Designing a minibinder against a bacterial DUF2147 domain-containing protein

The site on this bacterial DUF2147 domain-containing protein poses a mixed chemical problem. Its strands and loops interleave nonpolar side chains, which favor burial, with lysines and backbone groups that need water or a polar partner. All structures and outcomes here are computed rather than measured, so every effect on binding is a prediction.

Target sequence: MKQKLFILGLLLSLTQHLFAQKPTDNFAGSYKTDDDGALIVISKTSNGFLGIDPAKRVVLKDIKFVDGQWKGLVYNPKKDLTAECELYLVGNKLKIVAHKGILTKTVYWEKL

Starting binder: SLRVVYKEDKKGNIVLTVTDEQSGNELVIRVRKLKDEYKITAYINGKKVAIVFADTRKELFKLMFMLVEGFIDFYVPNN

Substitutions are always in the binder. Each variant is compared with its parent, the best design so far.

1. What happens when Glu37Tyr, in a loop, is combined with Phe74Val, in the helix? Result: The modelled interaction gets weaker. Binder Glu37 has no steady target contact, whereas Phe74 lies against target Leu81, Ala83, Ala98, His99, Lys100, Thr104 and Lys105, with a backbone hydrogen bond to Lys105. The variant cannot be placed reliably on the target. Valine is probably too small to replace the ring, although neither substitution is tested alone.

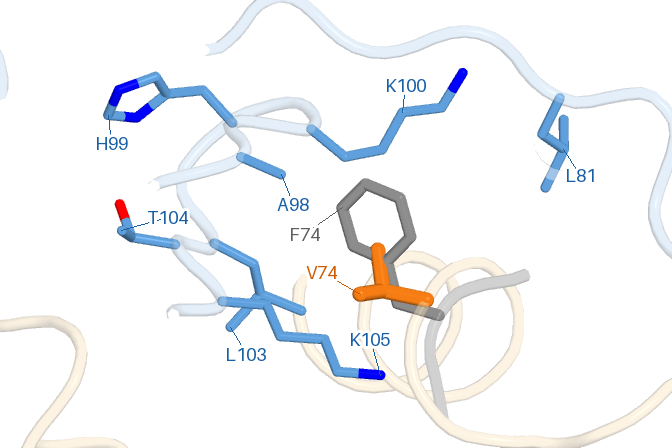
Phe74Val, with the old side chain gray, the new one orange, and target residues including Ala98, Lys100 and Lys105 blue. Dashes in these pictures mark polar contacts in a single prediction; some don't hold up in repeat predictions, and the text doesn't count them.

2. How does a larger ring, Phe74Trp, fare at the same helix position? Result: It is predicted to be damaging. No dependable binding arrangement emerges, which suggests that the space phenylalanine fills between target Ala83, Ala98 and Lys105 does not readily accept more bulk.

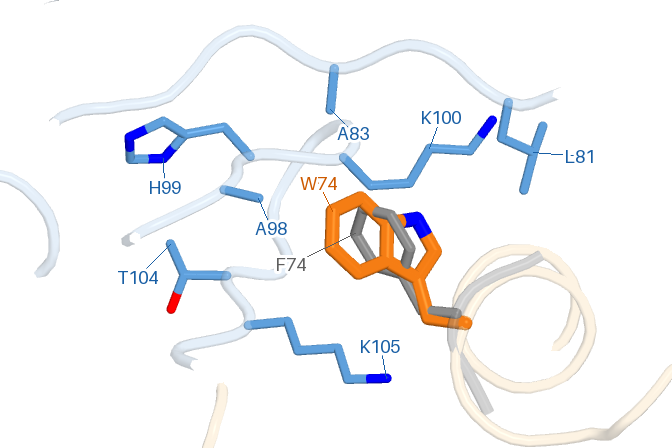
Phe74Trp among target residues including Leu81, Ala83, Ala98 and Lys105.

3. What is the effect of Val52Ile, in strand 5, with Phe71Met, in the helix? Result: Predicted binding weakens. In the parent, Val52 rests against target Ile102 and Phe71 only grazes target Leu103. The variant's placement is uncertain. Both replacements are nonpolar, so shape may matter, but either could be responsible.

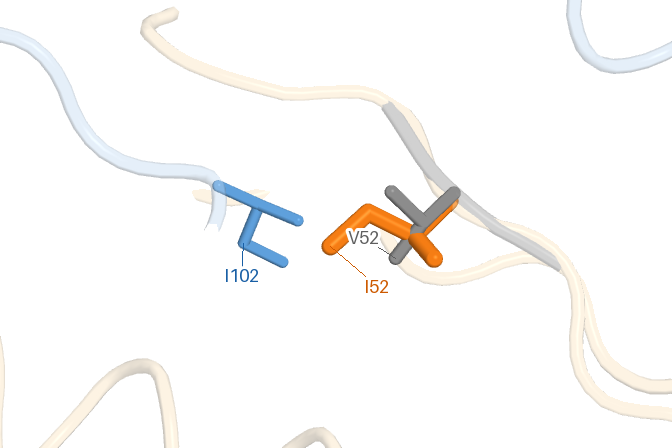
Val52Ile beside target Ile102, with the variant laid onto the parent's pose.

4. What follows from Ile51Pro, in strand 5, together with Phe71Asp? Result: The pair is predicted to be damaging. Neither original residue makes much target contact, yet the variant has no reliable bound position. The cause may lie within the binder: proline removes a backbone hydrogen-bond donor from a strand, and aspartate puts charge in place of a nonpolar ring.

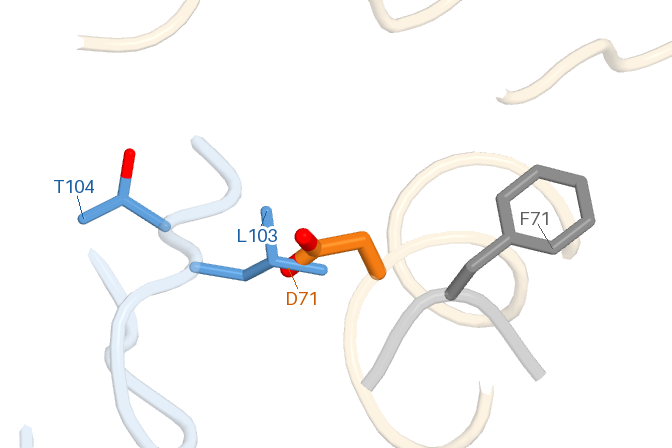
Phe71Asp near target Leu103 and Thr104, superimposed on the parent's pose.

5. How does Tyr75Arg, at the end of the helix, compare with the parent? Result: The modelled interaction gets weaker. The tyrosine hydrogen-bonds to the backbone of target Thr104 and leans on target Lys105. Arginine's contacts cannot be assigned with confidence, but its positive charge plausibly sits poorly beside that lysine.

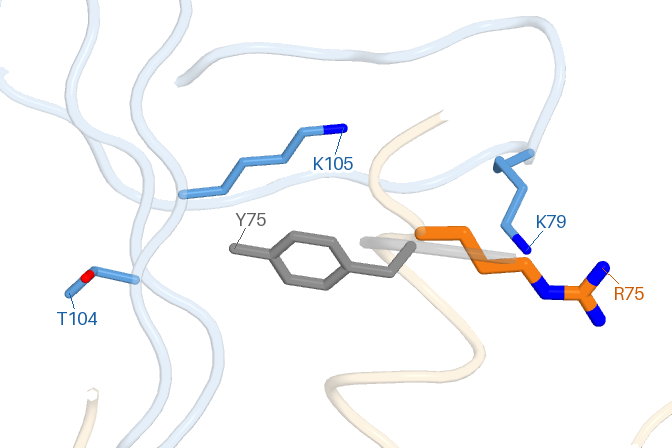
Tyr75Arg with target Lys79, Thr104 and Lys105, overlaid on the parent's pose.

6. What do the helix substitutions Met66Asp and Asp73Met do together? Result: The modelled interaction gets stronger, and this variant becomes the parent. Binder position 66 has no steady target contact before or after. Asp73 touches target Leu81 and forms a salt bridge with Lys100; methionine gives up the bridge and spreads across target Val74, Leu81, Thr82 and Ala83. Binder Ile72 and Val76 gain packing against target Lys79, while binder Asn78 loses it and gains a hydrogen bond to target Asn76. Binder Phe74 loses target Leu81. Added nonpolar burial is a likely explanation, though the two substitutions are not separated.

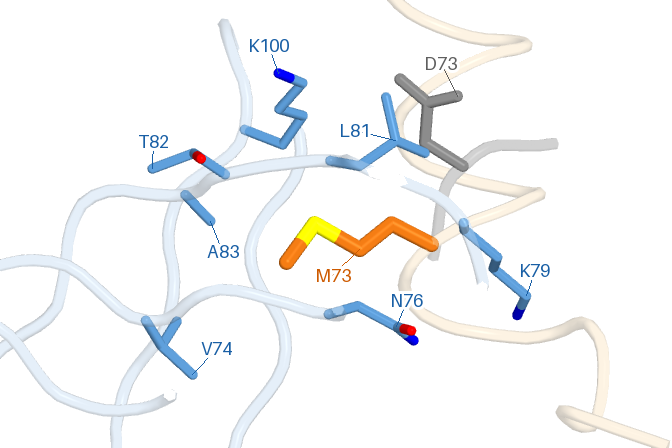
Asp73Met with target residues including Val74, Leu81, Ala83 and Lys100.

7. What does Phe74Gln do in this parent? Result: It is predicted to be severely damaging. The parent's ring contacts target Ala83, Ala98, His99, Lys100, Leu103, Thr104 and Lys105, while the variant finds no convincing placement. A flexible, polar amide presumably cannot replace that broad hydrophobic face.

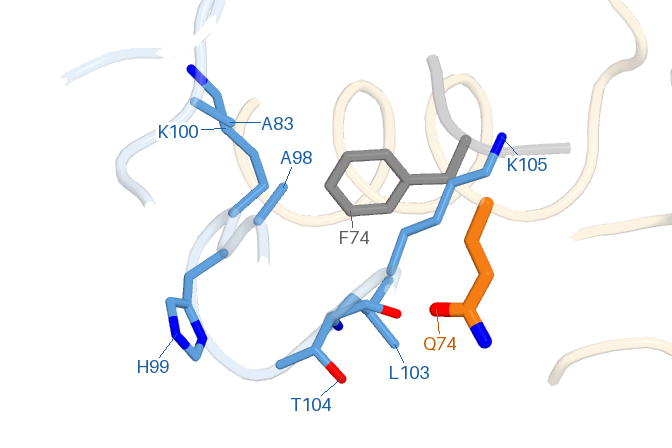
Phe74Gln among target residues including Ala83, Ala98 and Leu103.

8. How does Phe74Trp fare with methionine now beside it? Result: Modelled binding is weaker. Tryptophan touches the same target residues as phenylalanine, and binder Asp66 gains contact with target Gly101, but the backbone hydrogen bond to target Lys105 disappears. The larger ring may fit only by shifting the binder's backbone.

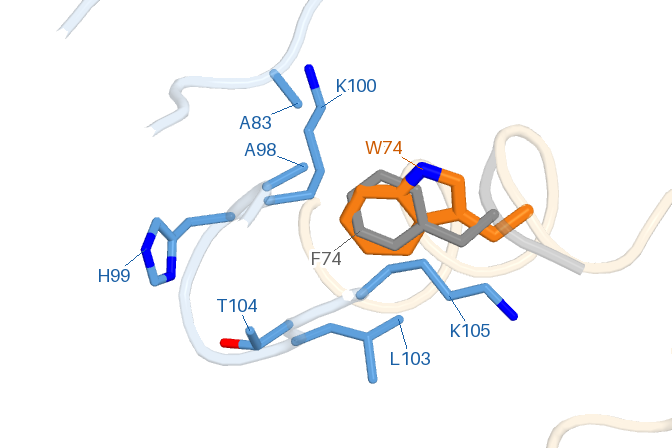
Phe74Trp beside target residues including Lys100, Leu103 and Lys105.

9. What comes of Glu69Tyr, in the helix? Result: It is predicted to be tolerated, with essentially no change, and the parent stays. Glutamate only brushes target Leu81 and Lys100, and tyrosine only brushes Leu81. Such a peripheral position appears to care little about charge or size.

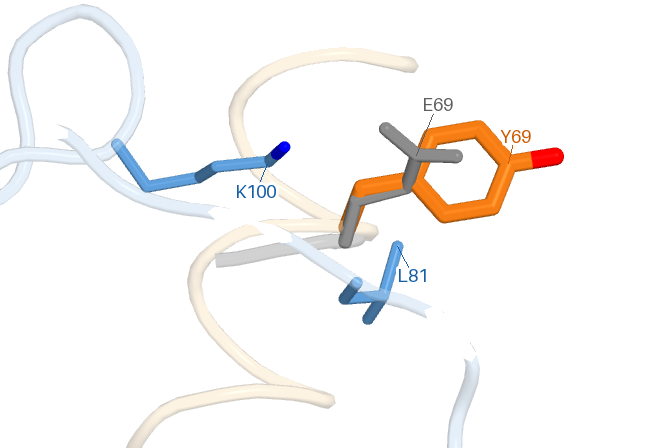
Glu69Tyr near target Leu81 and Lys100.

10. What does adding a methyl group to the helix through Gly70Ala do? Result: The substitution is predicted to be advantageous and is carried forward. Glycine scarcely reaches target Lys100 and Leu103, whereas alanine sits against both. Binder Met73 also gains contact with target Lys100. The methyl probably fills a small gap, and it may steady the helix too.

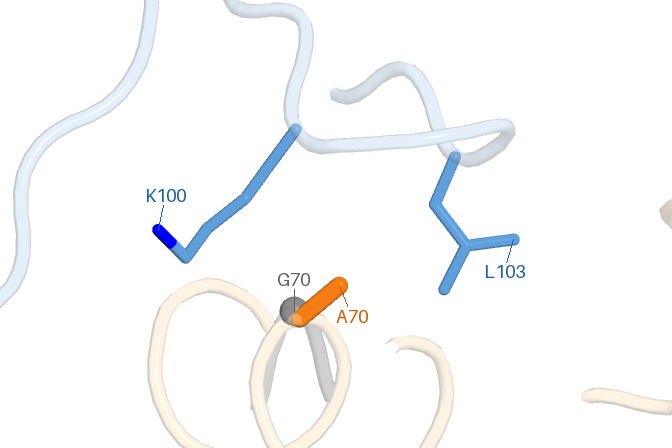
Gly70Ala beside target Lys100 and Leu103.

11. What happens with Val49Ala, in strand 5, plus Leu67Lys, in the helix? Result: The modelled interaction gets much weaker. In the parent, Val49 contacts target Leu103, and Leu67 covers target Ile102 and Leu103. The variant has no trustworthy placement. Trimming one side chain and charging the other could each spoil this hydrophobic contact.

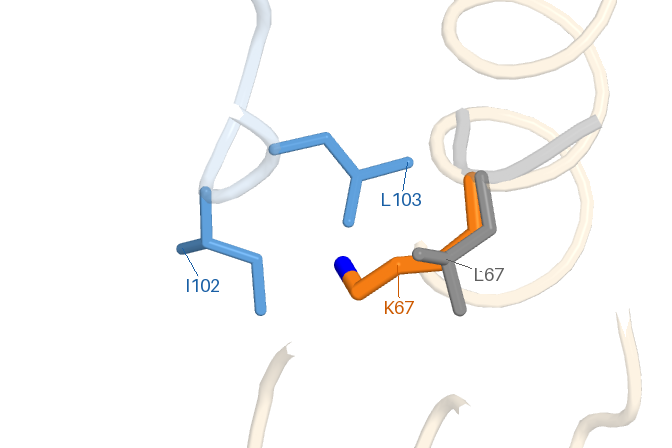
Leu67Lys next to target Ile102 and Leu103.

12. How does Phe74Trp behave once the binder carries Ala70? Result: It is again predicted to be damaging. Tryptophan keeps most of the packing but loses target Ala83 and the backbone hydrogen bond to target Lys105. The same outcome in three parents points to a mismatch in ring size or shape.

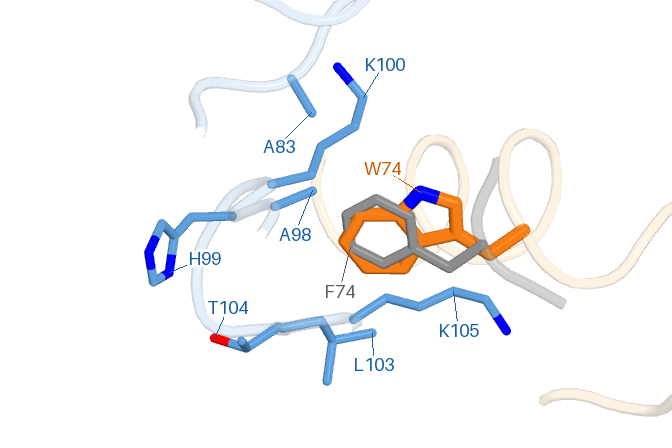
Phe74Trp with target residues including Ala83, His99 and Lys105.

13. What is the effect of Ala50Leu, in strand 5? Result: Predicted binding gets weaker. Both side chains touch target Ile102, so leucine adds no new partner, and binder Val49 loses contact with target Leu103. Crowding is possible, but the contacts do not settle the cause.

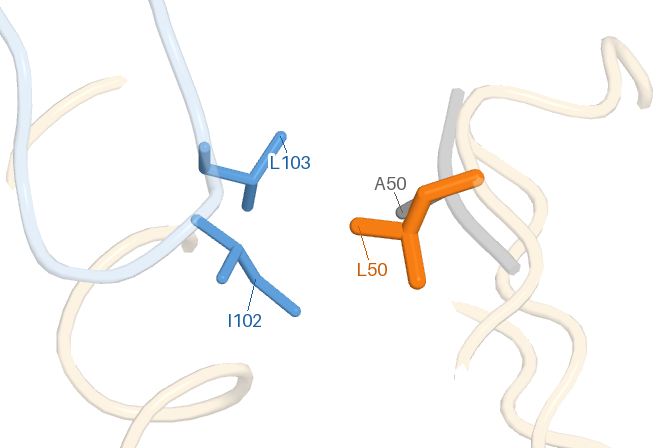
Ala50Leu near target Ile102 and Leu103.

14. What does adding a hydroxyl through Phe74Tyr do? Result: The modelled interaction gets far weaker. Phenylalanine nestles against target Ala83, Ala98 and their neighbors, but the tyrosine variant cannot be positioned reliably. The hydroxyl may find neither room nor a hydrogen-bond partner there.

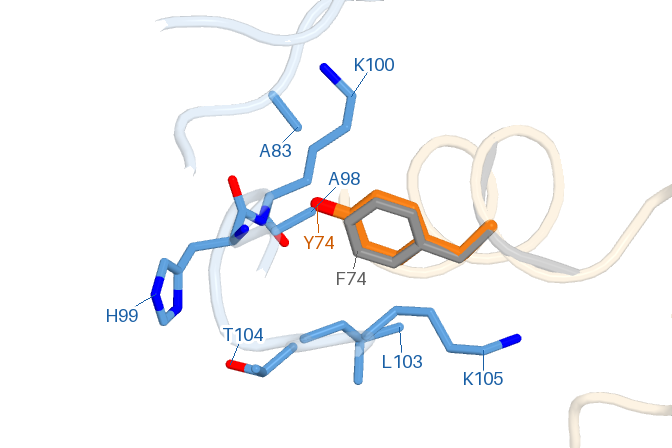
Phe74Tyr laid onto the parent's pose, with target residues including Ala83, Ala98 and Lys100.

15. How does Leu67Thr, in the helix, change things? Result: It is predicted to be highly advantageous and gives the new parent. Threonine keeps leucine's contacts with target Ile102 and Leu103 and adds a hydrogen bond to the Ile102 backbone. Binder Ala42 now reaches target Ile102, and binder Met73 gains target Tyr75 and Asn76 while leaving Lys100. Binder Val49 loses target Leu103, so that contact appears dispensable. The shorter side chain probably lets the target loop settle closer while giving its backbone a polar partner.

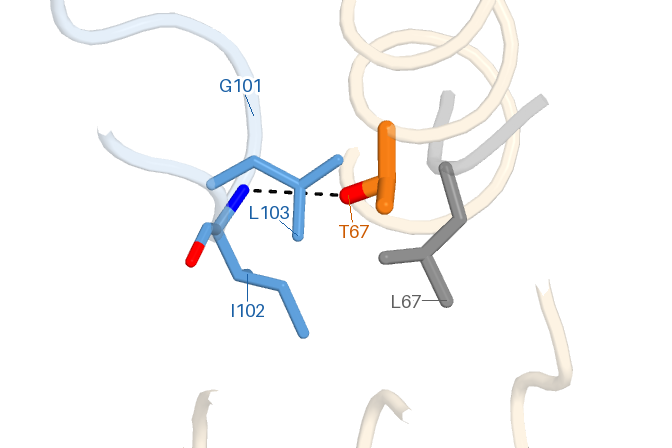
Leu67Thr with target Gly101, Ile102 and Leu103.

16. What happens when Phe74Glu brings a negative charge near the target's lysines? Result: Modelled binding becomes much weaker. Glutamate touches target Lys105 and forms a salt bridge with it, but loses the ring's contacts with target Ala83, Ala98, Lys100, Leu103 and Thr104. Binder Ile44 also loses target Leu103, binder Met73 loses target Tyr75, and binder Ile72 loses its backbone hydrogen bond to target Lys79. The ion pair apparently cannot repay so much lost packing.

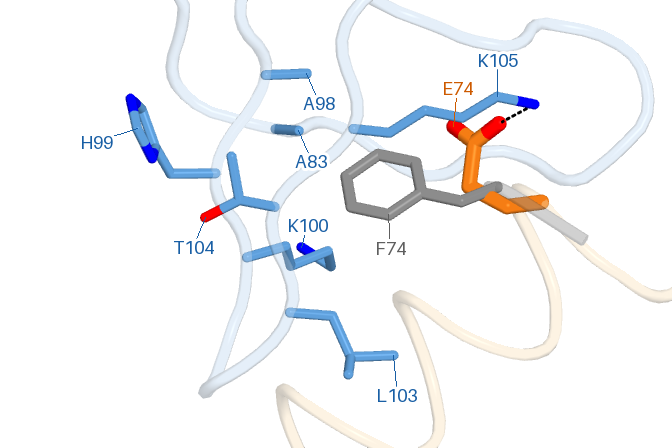
Phe74Glu among target residues including Ala98, Lys100 and Lys105.

The best design carries Met66Asp, Leu67Thr, Gly70Ala and Asp73Met. Its interface is modelled with confidence, and its predicted interaction is far stronger than that of the starting binder.

Final binder: SLRVVYKEDKKGNIVLTVTDEQSGNELVIRVRKLKDEYKITAYINGKKVAIVFADTRKELFKLMFDTVEAFIMFYVPNN

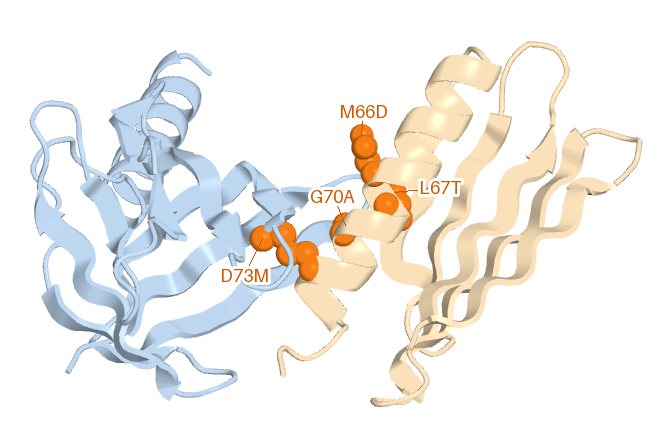
The final complex, with the target pale blue, the binder pale orange, and side chains that differ from the start as orange spheres.

The predictions favor an interface carried mainly by the binder's helix. Position 74 wants phenylalanine, lying against target Ala83, Ala98, Lys100 and Leu103 through Lys105. Position 67 favors threonine, which both packs against and hydrogen-bonds to target Ile102, and position 70 favors alanine over glycine. A flexible, nonpolar methionine at 73 appears to suit the target strands around Val74 and Leu81, although it is tested only alongside Met66Asp. Binder Ala42, Ile44, Ala50, Val52 and Leu63 provide a nonpolar cradle for target Ile102 and Leu103, while binder Ile72, Val76 and Asn78 hydrogen-bond to target Lys79.

The predictions disfavor every replacement tried for binder Phe74, whether smaller, larger, polar or charged, as well as leucine at 50 and arginine at 75. Lysine at 67, proline at 51 and replacements at 71 are also suspect, though seen only in pairs. Despite its lysines, this site is predicted to reward close nonpolar fit and hydrogen bonding to its backbone more than salt bridges made at the expense of packing.